# Changing a minibinder against CheW

The target was the chemotaxis protein CheW from Halobacteria.

Target sequence: MSDTTQVLTFTLGDEEYCVPIEYVAEIVGGDTVRSVPNTEPHVEGVTDLRGETTTIVDPSTLLEVDTGQLLTDGGEATERIIVLDADALGTESPVGWLVEEVRAVNEVASDALDTGSVTESPFLRGFLKDDADDNFTLWLDPHELTA

Starting binder: SRRERRERREELRAKLEKIVNAQAADILFKLGGKLGGPQRQEFFAAGQPMAKAVLAAVAEDPLYYLSEEGREILREEFYDRFDEIYREVAAAAQ

Here is the predicted structure of the unmutated complex.
Amino acid sequence: MSDTTQVLTFTLGDEEYCVPIEYVAEIVGGDTVRSVPNTEPHVEGVTDLRGETTTIVDPSTLLEVDTGQLLTDGGEATERIIVLDADALGTESPVGWLVEEVRAVNEVASDALDTGSVTESPFLRGFLKDDADDNFTLWLDPHELTA
Amino acid sequence: SRRERRERREELRAKLEKIVNAQAADILFKLGGKLGGPQRQEFFAAGQPMAKAVLAAVAEDPLYYLSEEGREILREEFYDRFDEIYREVAAAAQ
């Protein structure tokens, strides 16, 4: 009974989220995003990675999470882009998520995911119950949080 | 005031933790991106406890490690330690 998976944990608002690392290609600084006009509200902009343009989305917009304003005074050193692995997701073009901070890669038991208590959001697969602090980590579905 | 000093101390430690976590993640994924799935999982399993240990050590001197000099030393320390783990994991794939 040693089924585990590794997830990257990160924050939006006062909420902690995770995504399996198999969907994460790389992490780059949030200051690389360039705004582009005439895009959907959840699209923050683009960044160039190894000669390829990656669309950057703000997951808080799709999740309807009130982050306040993401850092507006030139950014803090903690903002990051989680670049998703297009091959792992079966998509043609890469997408990145702009997040407030990344925390850690944690090993979690496969049976720690509780899918029965998460209601209605198409962007969530479930949650992980923190055994120490009664905190919940929301497990995001990366297939649903694309451009 | 005493409350203000406590709040400032907590703020410094929280800011340091965020910086440390960001630097560790940057380098873990930069190096881990060169590895296939099972090797990448092994690399993160070894690397993340190292990052936790480094955080615990530097949290004892938050003012220093929040400075530009301290952040540079921390970045070098993470790179050196994670590169060593990376080389061991990559060599096992031969």
């Amino acid at each position: 009974m040693s089924d585990t998976t590794q997830v990257l944990t990160f924050t939006l608002g006062d909420e902690e989220y995770c995504v399996p690392i198999e969907y994460v290609a790389e992490i780059v600084g949030g200051d690389t995003v360039r705004s582009v006009p005439n895009t959907e509200p959840h699209v923050e902009g683009v960044t160039d990675l190894r000669g390829e343009t990656t669309t950057i989305v703000d997951p808080s917009t799709l999740l309807e999470v009130d982050t306040g304003q993401l850092l507006t005074d030139g950014g803090e050193a903690t903002e990051r882009i989680i670049v998703l692995d297009a091959d792992a997701l079966g998509t043609e073009s890469p997408v990145g998520w702009l997040v407030e901070e990344v925390r850690a890669v944690n090993e979690v038991a496969s049976d720690a995911l509780d899918t029965g208590s998460v209601t209605e959001s198409p962007f969530l697969r479930g949650f992980l119950k923190d055994d120490a602090d009664d905190n919940f980590t929301l497990w995001l579905d990366p297939h649903e949080l694309t451009a | 005031s005493r409350r203000e000093r406590r709040e400032r101390r907590e703020e410094l430690r929280a800011k340091l933790e965020k910086i440390v976590n960001a630097q560790a993640a940057d380098i873990l994924f930069k190096l881990g991106g060169k590895l296939g799935g099972p090797q990448r999982q092994e690399f993160f399993a070894a690397g993340q406890p190292m990052a936790k240990a480094v955080l615990a050590a530097v949290a004892e001197d938050p003012l220093y490690y929040l400075s530009e000099e301290g952040r540079e030393i921390l970045r070098e320390e993470f790179y050196d330690r994670f590169d060593e783990i990376y080389r061991e994991v990559a060599a096992a794939a031969q």

All structures and outcomes here were predicted computationally, and none has been tested by experiment.

## 1. F29->Y + Q41->T + A45->Q + Q48->Y

The starting binder served as the first parent sequence, meaning the best design so far. Its F29, on helix 1, lay against the target's hydrophobic L8, V24, I27 and V105. On helix 2, Q41 hydrogen-bonded to target Q6, A45 grazed Q6 and E107, and Q48 rested on A104 and V105, hydrogen-bonding to the V105 backbone.

Predicted affinity was far lower, with no reliable binding pose. A tyrosine hydroxyl may have suited the nonpolar patch poorly, but any of the changes could have contributed.

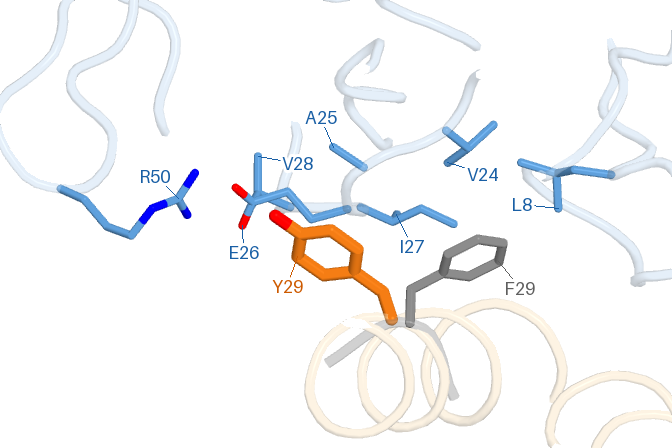
F29->Y laid onto the parent's pose near target L8, V24 and I27, with the old side chain gray, the new one orange and target residues blue. These views use one predicted model apiece and draw its polar contacts as dashes; the text follows the consensus of the predictions, so the two can differ.

## 2. E17->D + K18->M

On binder helix 1, E17 had no lasting contact with the target, while K18 touched target T78 and formed a salt bridge with E101.

The mutant was expected to be a much weaker binder and could not be placed with confidence. Methionine cannot form that salt bridge, and aspartate favors helices less than glutamate does, so either change may have hurt.

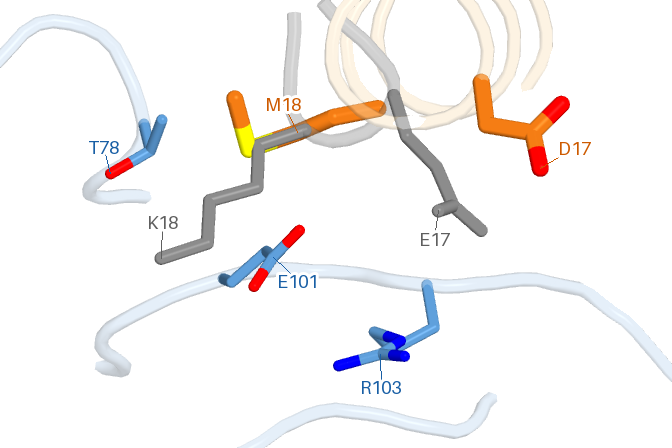
K18->M + E17->D with target T78, E101 and R103.

## 3. Q41->N + F44->Y

Binder Q41 contacted target Q6, and F44, a helical turn further along, sat on target I21 and V105.

Although both changes were conservative, predicted affinity decreased sharply and the pose became uncertain. Placing a hydroxyl against nonpolar side chains was one plausible cost, though it could not be separated from the shortening at position 41.

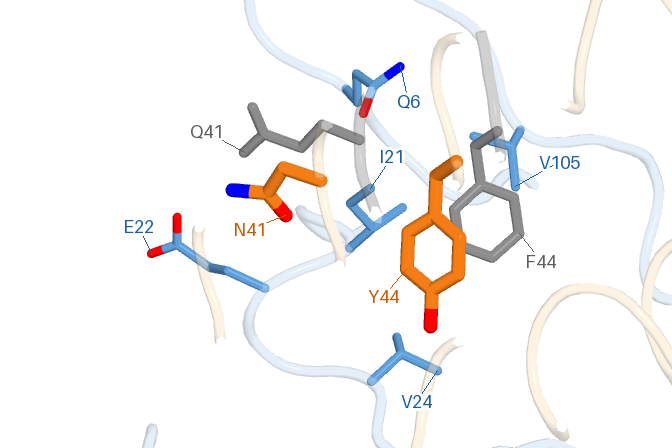
F44->Y + Q41->N with target Q6, I21 and V105.

## 4. F29->L + R40->L

Binder F29 covered the hydrophobic patch, and R40, on helix 2, hydrogen-bonded to the backbone of target I21 and V24.

Predicted affinity was much lower, and no dependable complex emerged. Leucine preserved the nonpolar character of position 29, but at position 40 it offered no side-chain hydrogen-bond donor, which may have been the greater loss.

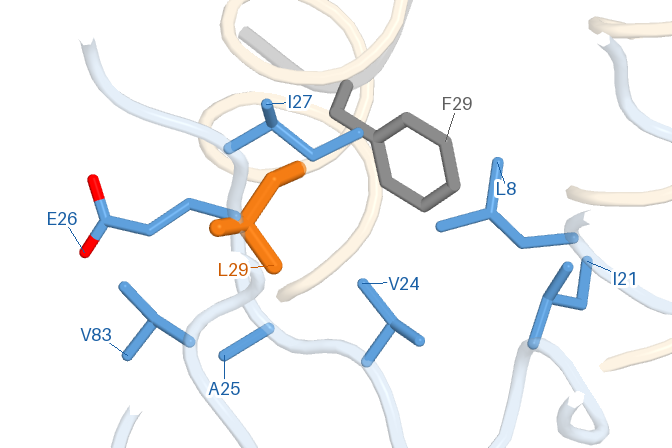
F29->L laid onto the parent's pose near target L8, V24 and I27.

## 5. N21->D

Binder N21, on helix 1, leaned against target R103.

Predicted affinity decreased. D21 still touched R103 but formed no salt bridge with it. Binder D26 lost its packing against target R80, and binder Q48 exchanged target A104 for N106. The new charge apparently found no partner, even with an arginine beside it.

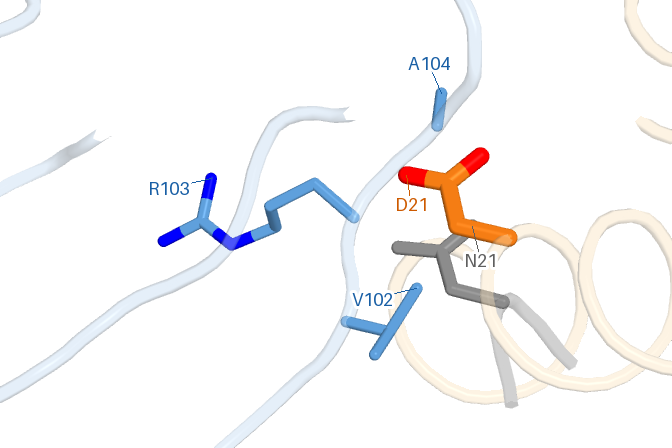
N21->D with target V102, R103 and A104.

## 6. I19->S + N21->T + A45->Q + Q48->W

Binder I19 brushed target A77 and T78, and N21 touched R103. On the other helix, A45 lay just within reach of target Q6 and E107, while Q48 met A104 and V105.

This was expected to be a far weaker binder, and it had no trustworthy pose. Serine and threonine may have destabilized helix 1, or tryptophan may have crowded the target strand.

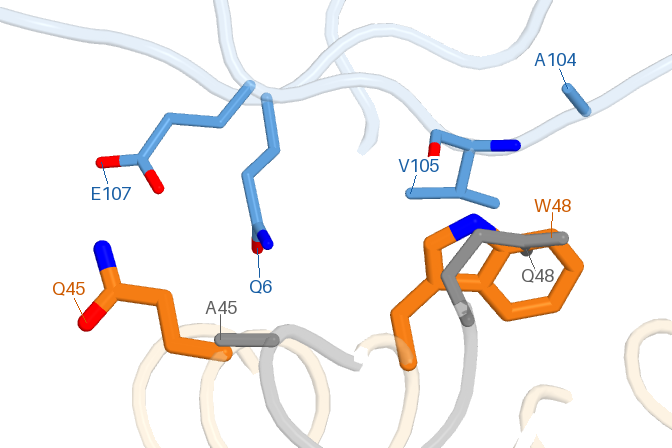
Q48->W + A45->Q with target Q6, A104, V105 and E107.

## 7. D26->W

Binder D26, on helix 1, lay against target R80 and formed a salt bridge with it.

This change alone made predicted affinity far lower and left the pose unresolved. It removed a complementary charge and introduced a large ring system, and the two together probably made a poor match for the surface around R80.

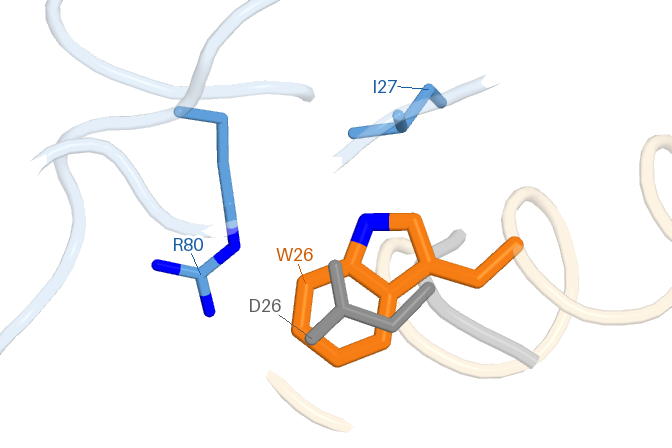
D26->W with target I27 and R80.

## 8. K18->R + A22->Y + F29->L + Q41->G

Binder K18 paired with target E101, and A22 only skimmed A77, T78, R80 and V102. Binder F29 occupied the hydrophobic patch, and Q41 contacted target Q6.

Predicted affinity was essentially unchanged, so the parent sequence stayed. The pose shifted: R18 kept the E101 salt bridge, L29 touched target I21, V24 and I27, and G41 made no persistent contact. Y22 lay against target I27, R80 and V102, hydrogen-bonding to R80 and, backbone to backbone, to R103. These gains may have offset losses such as the salt bridge between binder D26 and target R80.

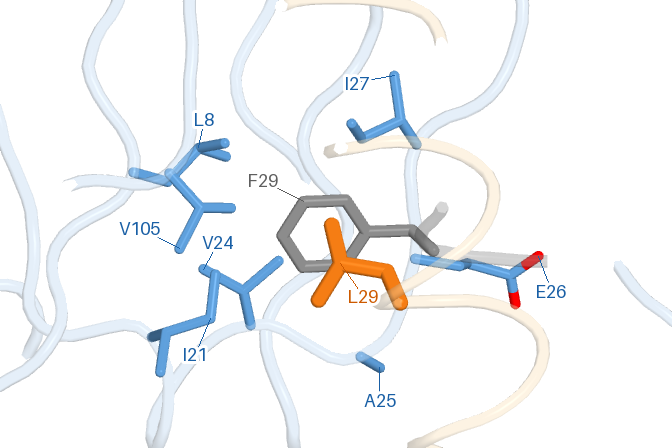
F29->L with target I21, V24, I27 and V105.

## 9. I19->V + N21->F + F29->P + Q48->R

Binder I19 made glancing contact with target A77 and T78, N21 met R103, F29 covered the hydrophobic patch, and Q48 bonded to the V105 backbone.

Predicted affinity decreased greatly, with no credible pose. Proline was the leading suspect, since it lacks the backbone NH that a helix needs and would cover little of the patch, but it was not tested alone.

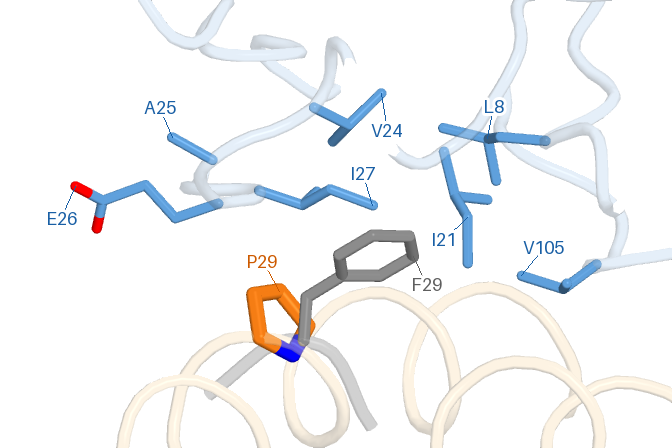
F29->P laid onto the parent's pose near target L8, V24, I27 and V105.

## 10. A22->Y + F29->T + R40->T + F44->H

Binder A22 made only light contact around target R80 and V102. The binder's F29 and F44 supplied hydrophobic packing, while R40 bonded to the backbone of target I21 and V24.

The result was expected to be a much weaker binder, and its placement was unreliable. Y22 had been accommodated in mutant 8, so suspicion fell on the more polar replacements for both phenylalanines and on the short threonine at position 40.

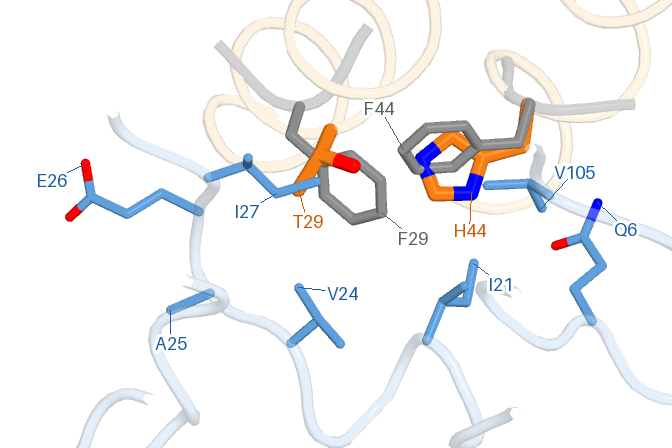
F29->T + F44->H laid onto the parent's pose near target I21, V24, I27 and V105.

## 11. G33->R

Binder G33, on helix 1, made only slight contact with target A25.

Predicted affinity increased, and this mutant became the parent sequence. R33 sat close to target R50, a like charge, so its contacts did not explain the gain. Replacing flexible glycine may have steadied the helix, or a positive charge may have suited this acidic target overall.

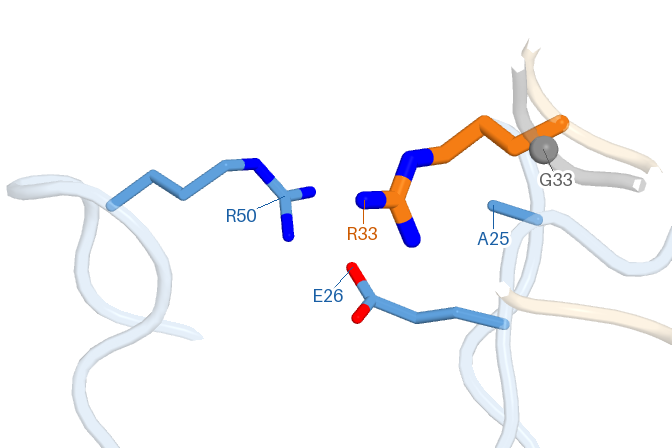
G33->R with target A25, E26 and R50.

## 12. K15->R + A45->R

Binder K15, on helix 1, had no regular partner on the target, and A45 scarcely reached target Q6 and E107.

Predicted affinity was higher, and both changes were carried forward. R45 formed a salt bridge with E107, while R15 still made no stable contact. The new charge pair was the likelier explanation, although neither change was tested separately.

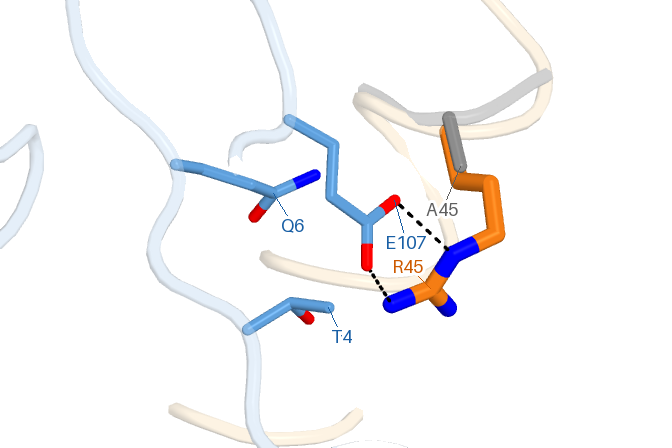
A45->R with target T4, Q6 and E107.

## 13. I19->K + A22->W + A25->Y + R45->K

In the new parent sequence, I19 touched target A77, A22 grazed R80 and V102, and binder A25 grazed I27 and V102. Binder R45 paired with target E107.

Predicted affinity was far lower. K45 kept the salt bridge, K19 made a backbone hydrogen bond to target R80, W22 met I27, V28, R80 and V102, and Y25 met A104 and V105. However, binder D26 lost both its packing and its salt bridge with R80. Two large rings may have displaced helix 1 even as they added contacts.

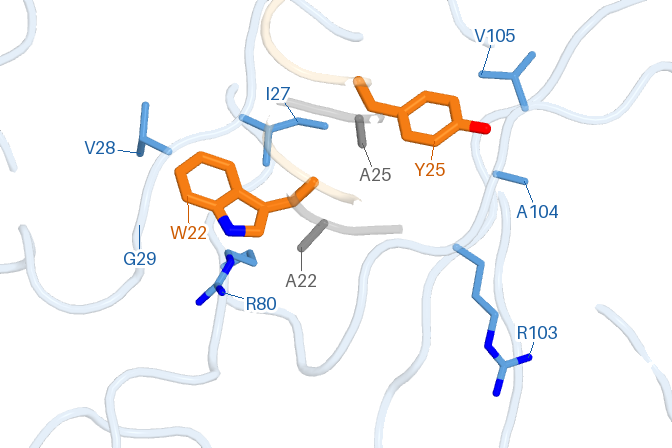
A22->W + A25->Y with target I27, R80, A104 and V105.

## 14. N21->Y + R40->Y

Binder N21 rested on target R103, and R40 hydrogen-bonded to the backbone at target I21 and V24.

The mutant was expected to be a far weaker binder. Y21 still touched R103. Y40 packed against I21 and bonded to its backbone, but the bond to V24 was gone, and binder D26 no longer packed against target R80. A neutral hydroxyl may have replaced the charged donor poorly, though Y21 could also have been responsible.

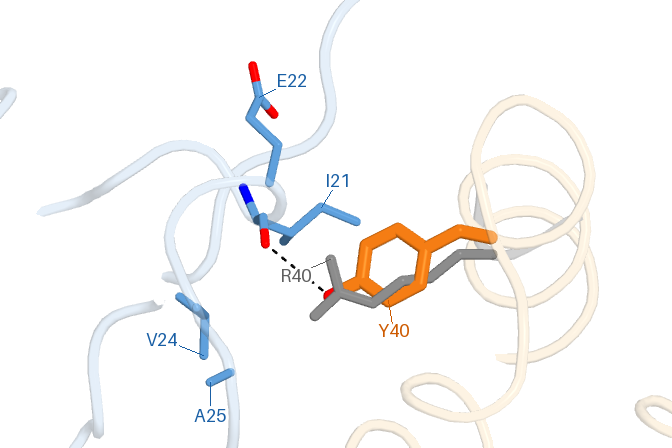
R40->Y with target I21, E22 and V24.

## 15. K18->R + F44->E

Binder K18 lay against target T78 and E101, and F44 against target I21 and V105.

Predicted affinity decreased steeply, and no convincing pose was found. Because R18 had been tolerated in mutant 8, the likelier cause was E44, which would put a charge against nonpolar residues on an already acidic target.

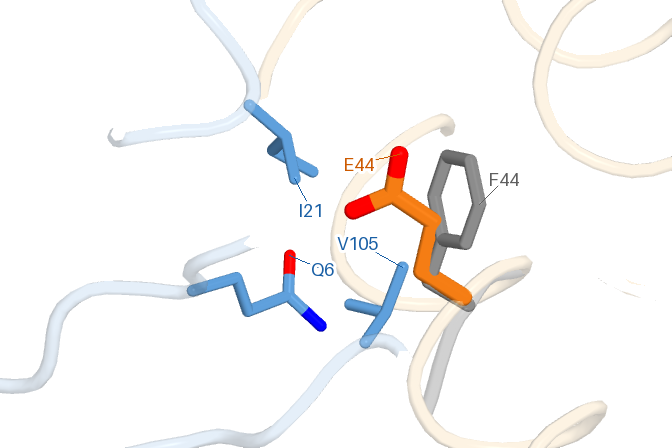
F44->E laid onto the parent's pose near target Q6, I21 and V105.

## 16. K18->R + R33->S + R40->G + R45->H

Binder K18 touched target T78 and E101. In this parent sequence, R33 formed a salt bridge with target E26 while remaining near R50. Binder R40 held the backbone of target I21 and V24, and R45 paired with E107.

Predicted affinity was much lower, with the pose left in doubt. Removing three arginines probably sacrificed their polar bonds and some overall attraction to the target, though their separate shares were unknown.

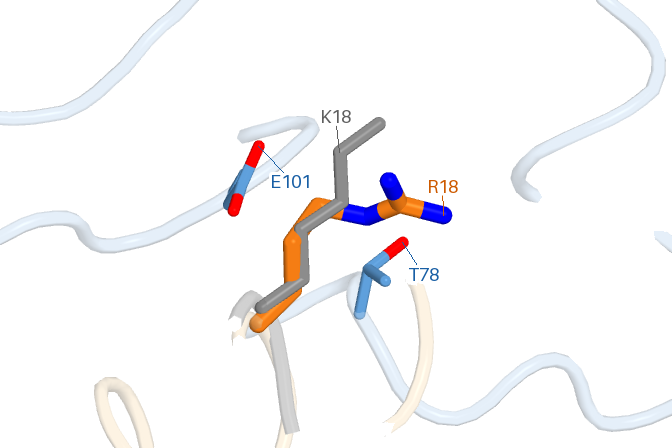
K18->R with target T78 and E101.

## 17. K18->R + D26->E + R40->K + Q48->I

Binder K18 contacted target T78 and E101, D26 paired with R80, and R40 bonded to the backbone of I21 and V24. Binder Q48 lay on target A104 and V105, with a hydrogen bond to the latter's backbone.

This was expected to be a stronger binder, and it became the parent sequence. E26 kept the R80 salt bridge and also reached target I27. K40 retained both backbone bonds and added packing against target I21. I48 gave up the hydrogen bond but lay across target Q6, V105, N106 and E107. R18 touched the like-charged target R103, and binder R15 gained a salt bridge with target D73. Broader packing with key polar bonds preserved may explain the gain, but no single change could be credited.

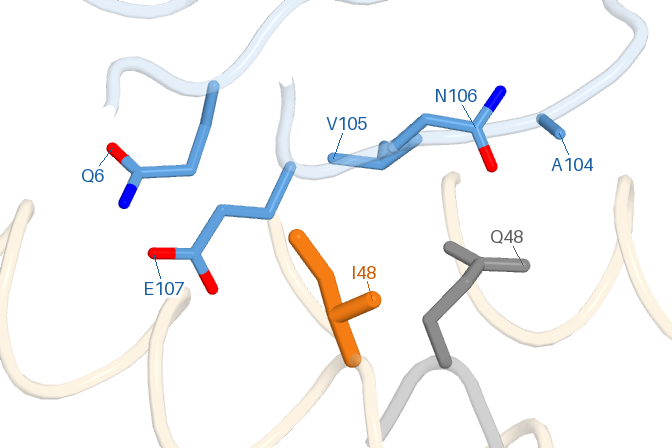
Q48->I with target Q6, V105, N106 and E107.

## 18. A22->W + R33->D

Binder A22 now formed a backbone-to-backbone hydrogen bond with target R103, and R33 lay against the like-charged target R50.

Predicted affinity was far lower, and the parent sequence was retained. D33 formed a salt bridge with R50, and binder R18 gained bridges to target D73 and E101. W22 packed against target R80 and V102, but its backbone bond was lost, as was binder E26's packing against R80. Tryptophan may have disturbed the fit, or aspartate may have weakened the helix; the extra salt bridges did not compensate.

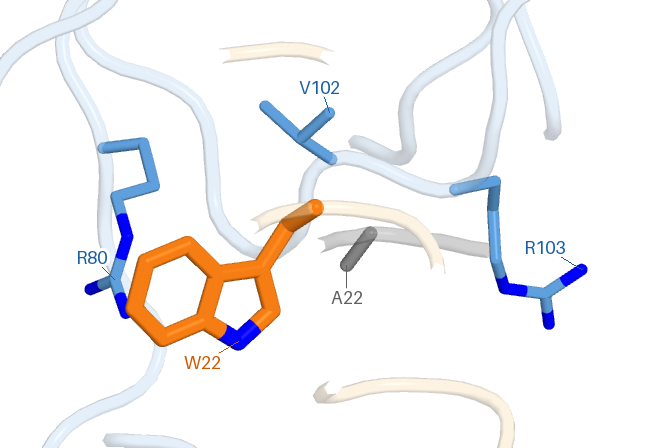
A22->W with target R80, V102 and R103.

## What the predictions favored

The best design was mutant 17, which carried K15->R + K18->R + D26->E + G33->R + R40->K + A45->R + Q48->I. Its interface was modelled with confidence, and its predicted affinity was far higher than that of the starting binder.

Final binder: SRRERRERREELRARLERIVNAQAAEILFKLGRKLGGPQKQEFFRAGIPMAKAVLAAVAEDPLYYLSEEGREILREEFYDRFDEIYREVAAAAQ

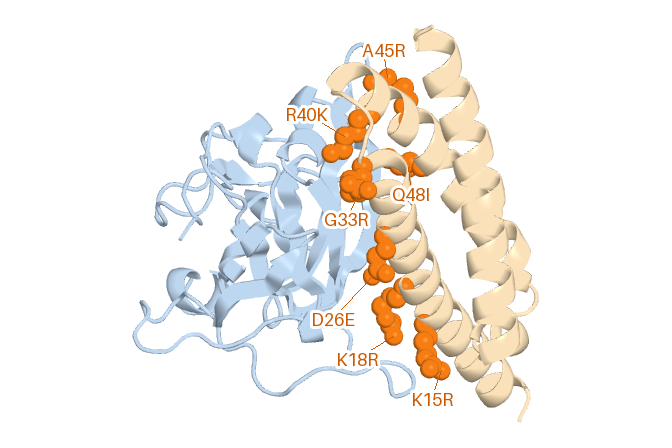
The final complex, with the target pale blue, the binder pale orange and side chains that differ from the start shown as orange spheres.

The predictions favored a nonpolar center, with binder F29 and F44 covering target L8, I21, V24, I27 and V105, and I48 extending along the strand from V105 to E107. Leucine at position 29 was tolerated in one combination.

Around that center, they favored lysine or arginine at binder position 40 for the backbone of target I21 and V24, and an acid at position 26 for target R80. Arginines at binder positions 15 and 45 paired with target D73 and E107. Arginine also helped at position 33, for less certain reasons, while alanine at position 22 allowed a backbone bond to target R103.

The clearest changes to avoid were aspartate at binder position 21 and tryptophan at position 26, each unfavorable alone. Polar groups or proline at position 29, polar groups at 44, uncharged residues at 40, tryptophan at 22 and large aromatics at 48 also accompanied much lower predicted affinity, though always alongside other changes.